# Varying a nanobody against the glutamate mutase sigma subunit

A glutamate projects from a helix of the bacterial glutamate mutase sigma subunit, placing a negative charge beside a loop and a patch of hydrophobic side chains. This surface is the target of a nanobody (VHH). Every structure and binding outcome here is a prediction, with no affinity measurement behind it.

Target sequence: MKDKITVITGTVGVDAHVIGTKIVSRILGEQGFNVVALGAQTPPEEFIKVAQETDADAIFMSSLYGMAELDLQGFKEKCIEAGLNDVLLYIGGILGVMKHDWKEDEEKFKRLGFDRVYPPEADVMAAIEDLKQDLRAKGKL

Starting nanobody: QLQLVESGGGLVQAGGSMRLSCAASRNIKLYRMGWHRQAPGKQRELVAKIVFSYEYYADSVKGRFTISRDNTKNTVYLQMNSLKVEDTAVYYCAATDIQTGDEYWGQGTQVTVSS

Co-folded model of the target and the binder:
């Protein structure tokens, strides 16, 4: 069994925003997770490669520029091809352009294969408790 | 607290080569290292980055530029070949602490490609 849970964080695509992903990374570290923080402007392929090299348990993405759906087309399928079937996929932020219906965004990203989807005002600690719950369900905690 | 100092910039003819160096004040093993550039009147753009075995290159430099690092010297390099006038910019070294997400930037080095 693994001694420590590894979570990869970053802001996906060409998005240069760093504050949200830094907050997530800091709190995950305080909660005892092994964090691999990739920062801003992280291509989807970088998440996959780093997850393979670190044997990651989860990927926690941020997006604030509203184009994450486009960036992440086919992402879950690429994870599966890379042997990452069991990696939890989380995303949060401003996920739609000119739209404020969070339920539509949530459904859209769930269809893309994300396990949890968060609006920009979501409590990071609550999201981390969801992560712990999901990890327990997988027998990793 | 991580300090980054770029060097190796200067004037070069189109078609020429140049290597930039970025010396770090501490071990860079647990950092995502990258090069950005800013041309006059343009926004700063990501050029290349390296984390573990993953290397990334912007489309505009693929096949011409190579990022590498020497962890024993705490140094990251950008080898720039087949330089074009469009590569003229201030080049910045950047680092992200992969444990905290904190970012660090160098002061930049000028690269000028003459036709």

Numbering is sequential along each chain and follows no antibody scheme. The glutamate, target E46, forms salt bridges with binder R32 in CDR1 and binder K49 in CDR2. Binder V51, F52, S53 and Y54, also in CDR2, lie along the same helix. In CDR3, I98 meets the target strand at V36 and A37, and D102 pairs with target K22.

Each variant is made from, and compared with, the template: the best design so far, initially the starting nanobody. All changes are in the binder.

## S53W/Y54K

The S53W/Y54K variant scores below the template. Binder S53 hydrogen-bonds to target E53, while Y54 rests against target E45, E46 and K49. Lysine might complement those glutamates, but it lacks tyrosine's broad ring, and tryptophan needs much more room than serine. The variant cannot be placed reliably on the target, and either change could be responsible. Neither is kept.

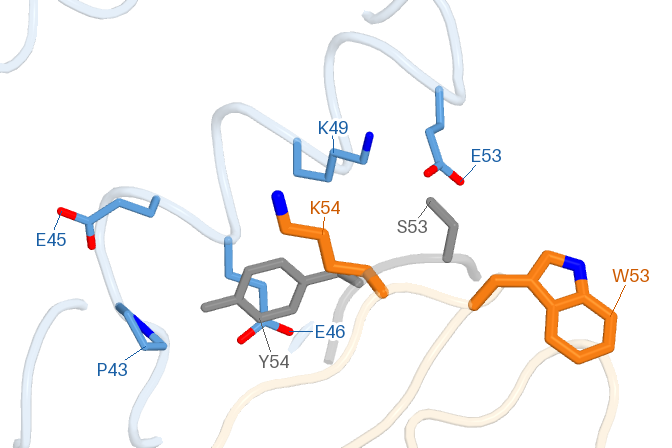
S53W/Y54K is laid onto the template's pose near target E45, E46, K49 and E53, with old side chains gray, new ones orange and target residues blue. Throughout, dashed lines are the polar contacts of just the one model drawn; the text follows the consensus of the predictions, so the two can differ.

## F52A/S53R

With F52A/S53R, the nanobody is less likely to bind, by the model. Binder F52 covers V50 and T54 on the target helix, and alanine removes most of that nonpolar surface. Arginine could in principle pair with target E53, but no dependable pose emerges to show such a bridge. The template stands.

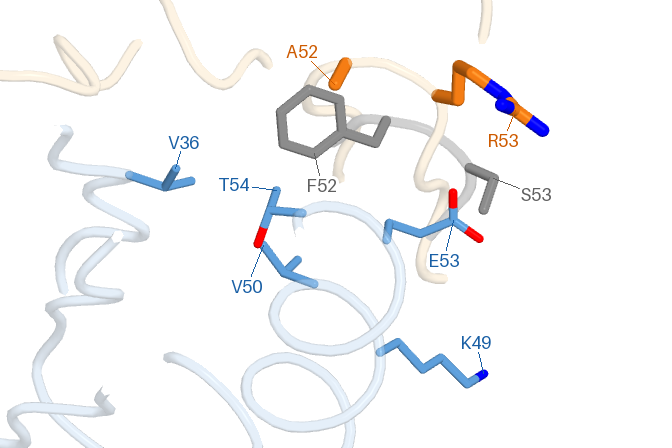
F52A/S53R is shown with target V50, E53 and T54.

## F52Y/S53L

F52Y/S53L is expected to give a weaker binder. Tyrosine preserves the ring that meets target V50 and T54 but adds a polar hydroxyl, while leucine has no side-chain group to hydrogen-bond with target E53. Either could be costly, though the new contacts are uncertain. F52 and S53 stay.

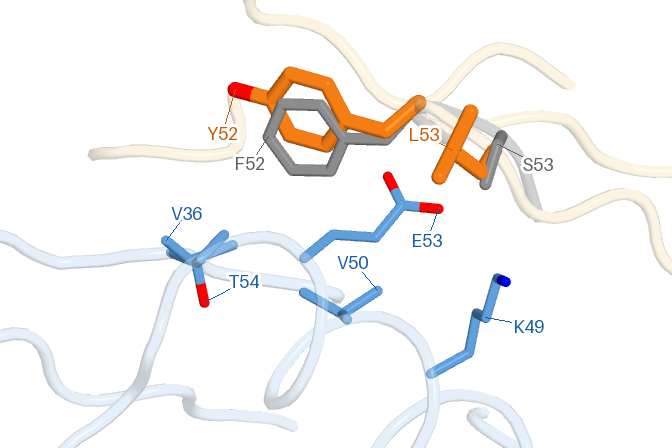
F52Y/S53L is overlaid on the template's pose beside target V50, E53 and T54.

## Q99L/D102N

The CDR3 pair Q99L/D102N scores below the template and is dropped. Binder Q99 only grazes target V35, whereas D102 forms a salt bridge with target K22. Asparagine has roughly aspartate's shape without its charge, so losing that bridge is a plausible cost. The variant has no well-defined pose, however, and the leucine may also contribute.

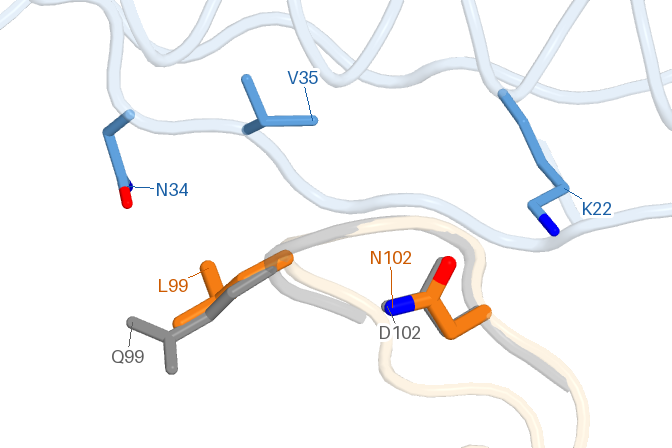
Q99L/D102N is laid onto the template's pose near target K22, N34 and V35.

## R32F/Q99L

By the model, R32F/Q99L makes binding less likely. Binder R32 bridges to target E46, leans on L38 and donates hydrogen bonds to the backbone of L38, A40 and Q41. Phenylalanine could offer packing but none of those polar interactions. That is a likely disadvantage, although the pose is unresolved and Q99L is present too. The template is unchanged.

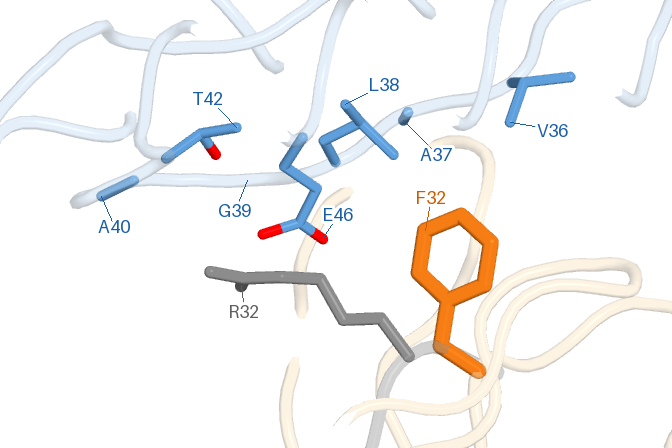
R32F is shown with target L38, G39, A40 and E46.

## V51R/G101E

A weaker binder is expected from V51R/G101E. Binder V51 sits against target L38 and E46, while G101 in CDR3 lightly brushes target K22 and A37. Both changes put a long, charged side chain where a small one fits. Opposite charges lie near each, but no reliable complex shows them pairing, and their effects cannot be separated. The pair is set aside.

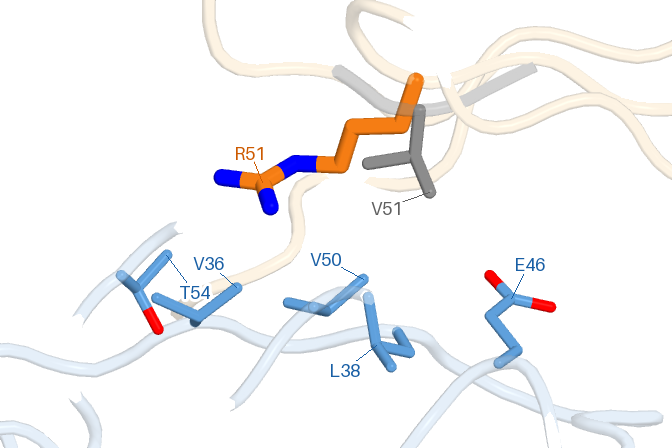
V51R is overlaid on the template's pose among target L38, E46 and V50.

## V51L/G101K

V51L/G101K scores below the template and is not retained. Leucine keeps valine's hydrophobic character but reaches farther, which could crowd target L38 and E46. Lysine at binder position 101 would bring a positive charge near target K22. Both explanations are tentative, because the variant's placement is uncertain.

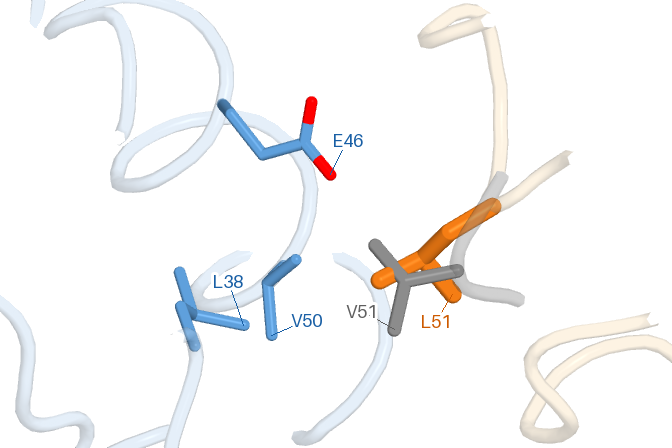
V51L appears beside target L38, E46 and V50.

## R32K

R32K scores above the template. Lysine preserves the salt bridge to target E46, the packing against L38 and the hydrogen bond to the L38 backbone, while giving up arginine's bonds to A40 and Q41. The contacts alone therefore do not explain the gain, though a compact charged tip may fit more easily between loop and helix. This variant becomes the template.

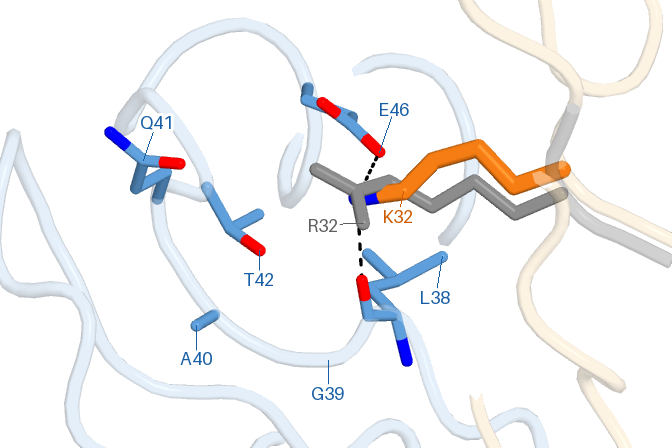
R32K is shown with target L38, A40, Q41 and E46.

## K32Y

K32Y leaves the nanobody far less likely to bind, by the model. Tyrosine cannot reproduce lysine's salt bridge to target E46, its ring needs more space beside L38, and the variant finds no convincing pose. Since arginine and lysine both support a modelled complex, this single change suggests that the position needs a flexible, positive side chain. K32 stays.

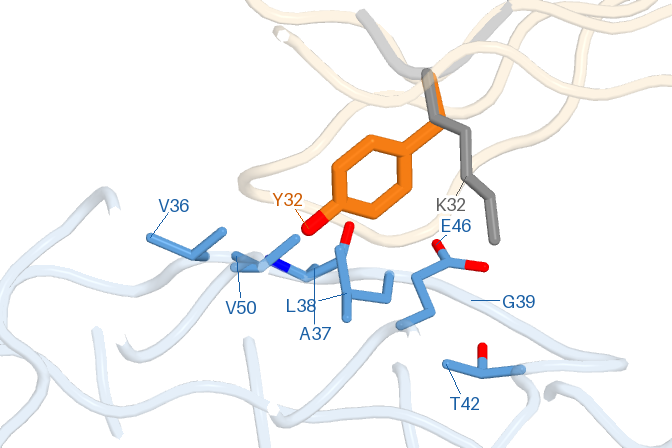
K32Y is laid onto the template's pose near target L38, G39, T42 and E46.

## T96Y/I98L

The T96Y/I98L variant is expected to be a stronger binder. In CDR3, T96 scarcely reaches target A37, L38 and G39, whereas tyrosine lies against them and hydrogen-bonds to the G39 backbone. Leucine at 98 keeps isoleucine's contact with target V36 and its main-chain hydrogen bond to A37.

Elsewhere, binder V51 gains contact with target V50, binder K49 stops packing against target P43 and E46, and binder Y56 also leaves P43. Better coverage of the target loop by the tyrosine is a reasonable explanation, but neither change is tested alone. Both enter the template.

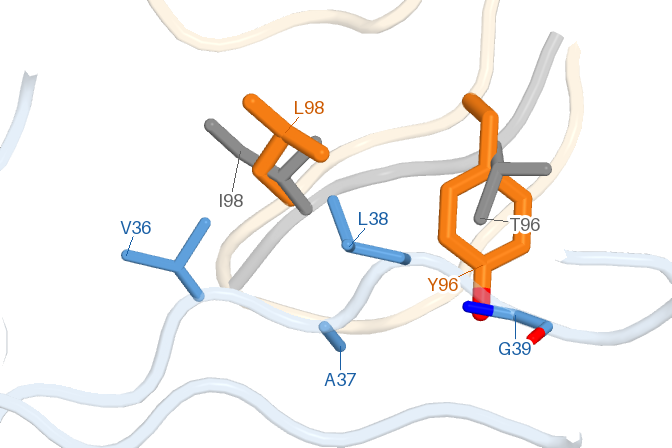
T96Y/I98L is shown along target V36, A37, L38 and G39.

## L98F

L98F scores below the template. Phenylalanine retains the contact with target V36 and the main-chain bond to A37, and it also reaches L38, so no lost contact accounts for the result. A rigid ring may suit this strand less well than a branched aliphatic side chain: touching more of the target need not mean fitting it better. L98 is kept.

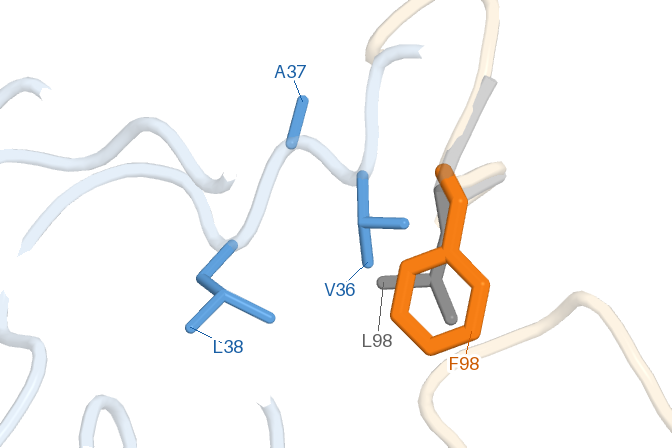
L98F appears beside target V36, A37 and L38.

## Y54T

Y54T is expected to give a much weaker binder. Tyrosine spans target E45, E46 and K49 along the helix, but the short threonine reaches only K49. Neighbouring binder S53 also loses its backbone hydrogen bond to target E53. The ring thus appears both to cover the helix and to help position CDR2. The template keeps Y54.

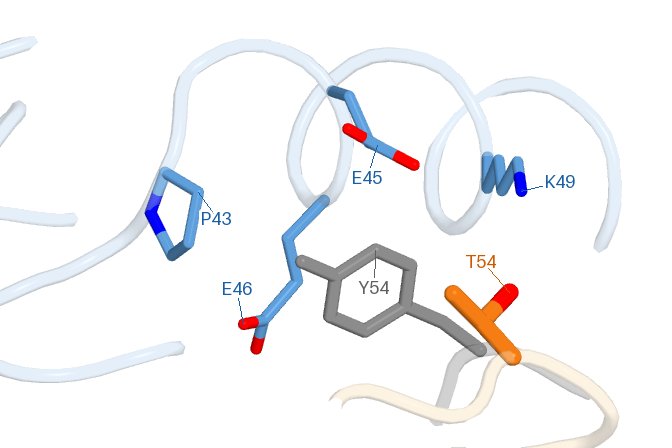
Y54T is shown with target P43, E45, E46 and K49.

## S53H/Y54R

S53H/Y54R scores far below the template and is discarded. Histidine is bulkier than the serine that bonds to target E53, and arginine replaces the ring lying across target E45, E46 and K49. No trustworthy pose shows which matters more. As with S53W/Y54K, adding positive charge near the glutamates does not seem to compensate for altering this pair.

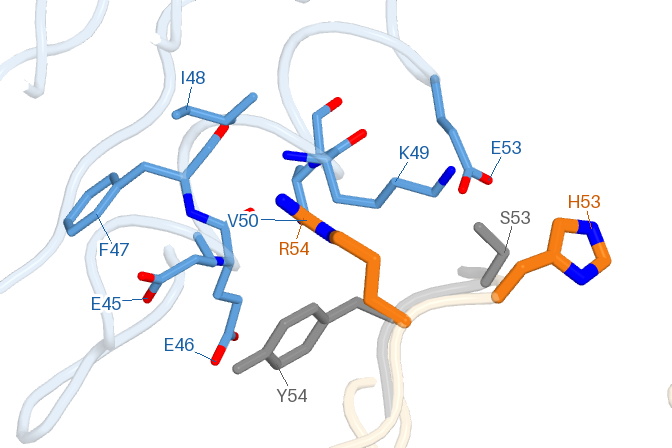
S53H/Y54R is overlaid on the template's pose near target E45, E46, K49 and E53.

## Y54L/Q99W

With Y54L/Q99W, binding is far less likely, by the model. Leucine still meets target E45, E46 and K49. Tryptophan extends glutamine's faint touch on target V35 into packing against T6, N34, V35, V36 and T54, and binder Y96 gains a hydrogen bond to the target A37 backbone.

CDR2, however, loses contacts with the helix: binder V51 leaves target V50, F52 leaves target T54, and S53 loses its backbone bond to target E53. That bond also disappears with Y54T, which points to the missing tyrosine, but the bulky tryptophan could shift the binder too. Neither change is carried forward.

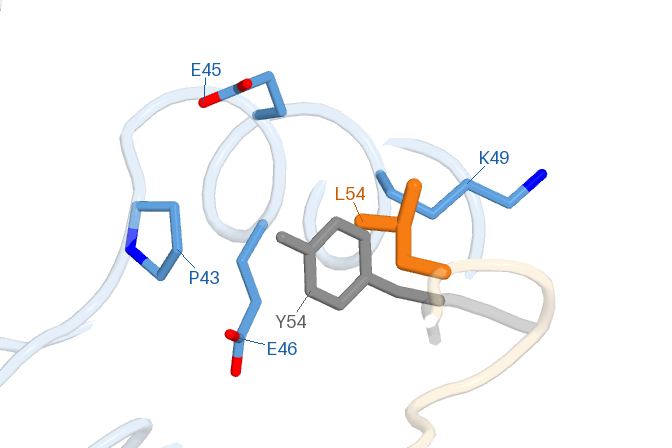
Y54L appears with target P43, E45, E46 and K49.

## V51K

A much weaker binder is expected from V51K. In this template, valine nestles against target E46 and V50, while the lysine variant cannot be positioned with confidence. Binder K32 and K49 already lie near E46, so another cation may add crowding and repulsion. A preference for a small nonpolar residue would also fit the variants containing V51R and V51L. V51 stays.

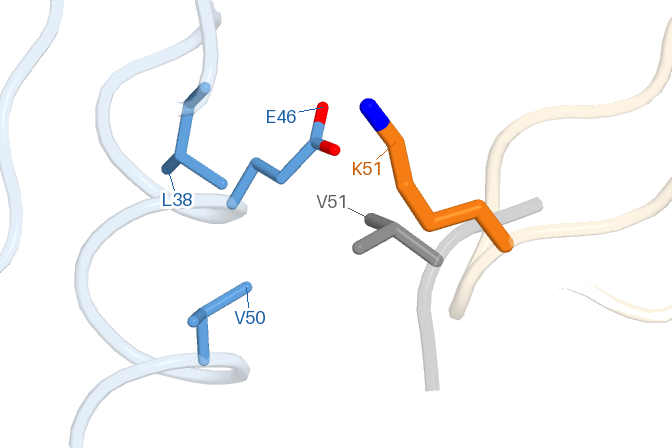
V51K is shown with target L38, E46 and V50.

## E55T/G101E

E55T/G101E scores above the template, and both changes are kept. Where glycine hardly meets target K22, glutamate rests against K22 and A37. Its charge may suit the lysine, although no salt bridge is seen. Binder position 55 in CDR2 makes no consistent target contact before or after, and Y96 loses its hydrogen bond to target G39.

The new packing could explain the gain, but an indirect effect of E55T cannot be excluded. The result also suggests that arginine is the liability in V51R/G101E, though the templates differ.

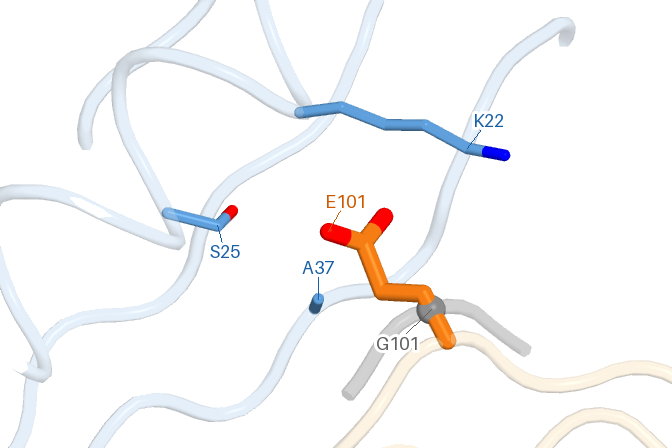
G101E is shown with target K22, S25 and A37.

## R32K/E55T/T96Y/I98L/G101E

The best design of the series carries R32K/E55T/T96Y/I98L/G101E. It scores far above the starting nanobody, and its interface is predicted with confidence.

Final sequence: QLQLVESGGGLVQAGGSMRLSCAASRNIKLYKMGWHRQAPGKQRELVAKIVFSYTYYADSVKGRFTISRDNTKNTVYLQMNSLKVEDTAVYYCAAYDLQTEDEYWGQGTQVTVSS

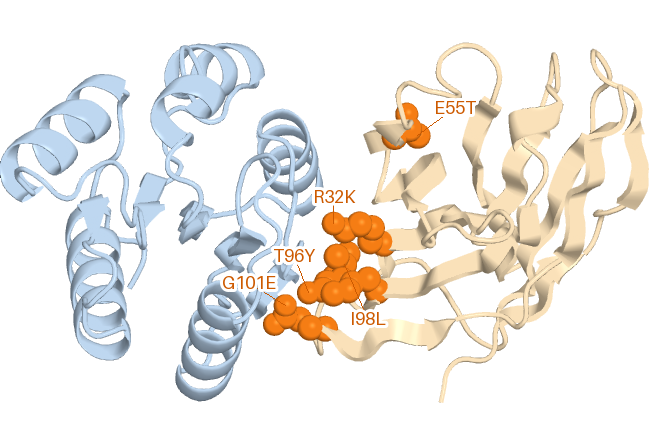
The whole final complex shows the target in pale blue and the binder in pale orange, with side chains that differ from the start as orange spheres.

The predictions favor a binder that meets target E46 with flexible positive side chains, here binder K32 and K49, with lysine preferred to arginine at 32. Along the target helix, they favor keeping CDR2's compact valine at 51, phenylalanine at 52, small hydrogen-bonding serine at 53 and broad tyrosine at 54. The evidence for 52 and 53 comes only from paired changes.

In CDR3, the favored combination places tyrosine at 96 over target L38 and G39, an aliphatic residue at 98 against target V36 with its main chain bonded to A37, and glutamate at 101 beside target K22. The predictions argue against aromatic rings at binder positions 32 and 98, a long cation at 51, added bulk at 53 and loss of the ring at 54. On this acidic helix, they favor preserving a close fit over adding positive charge.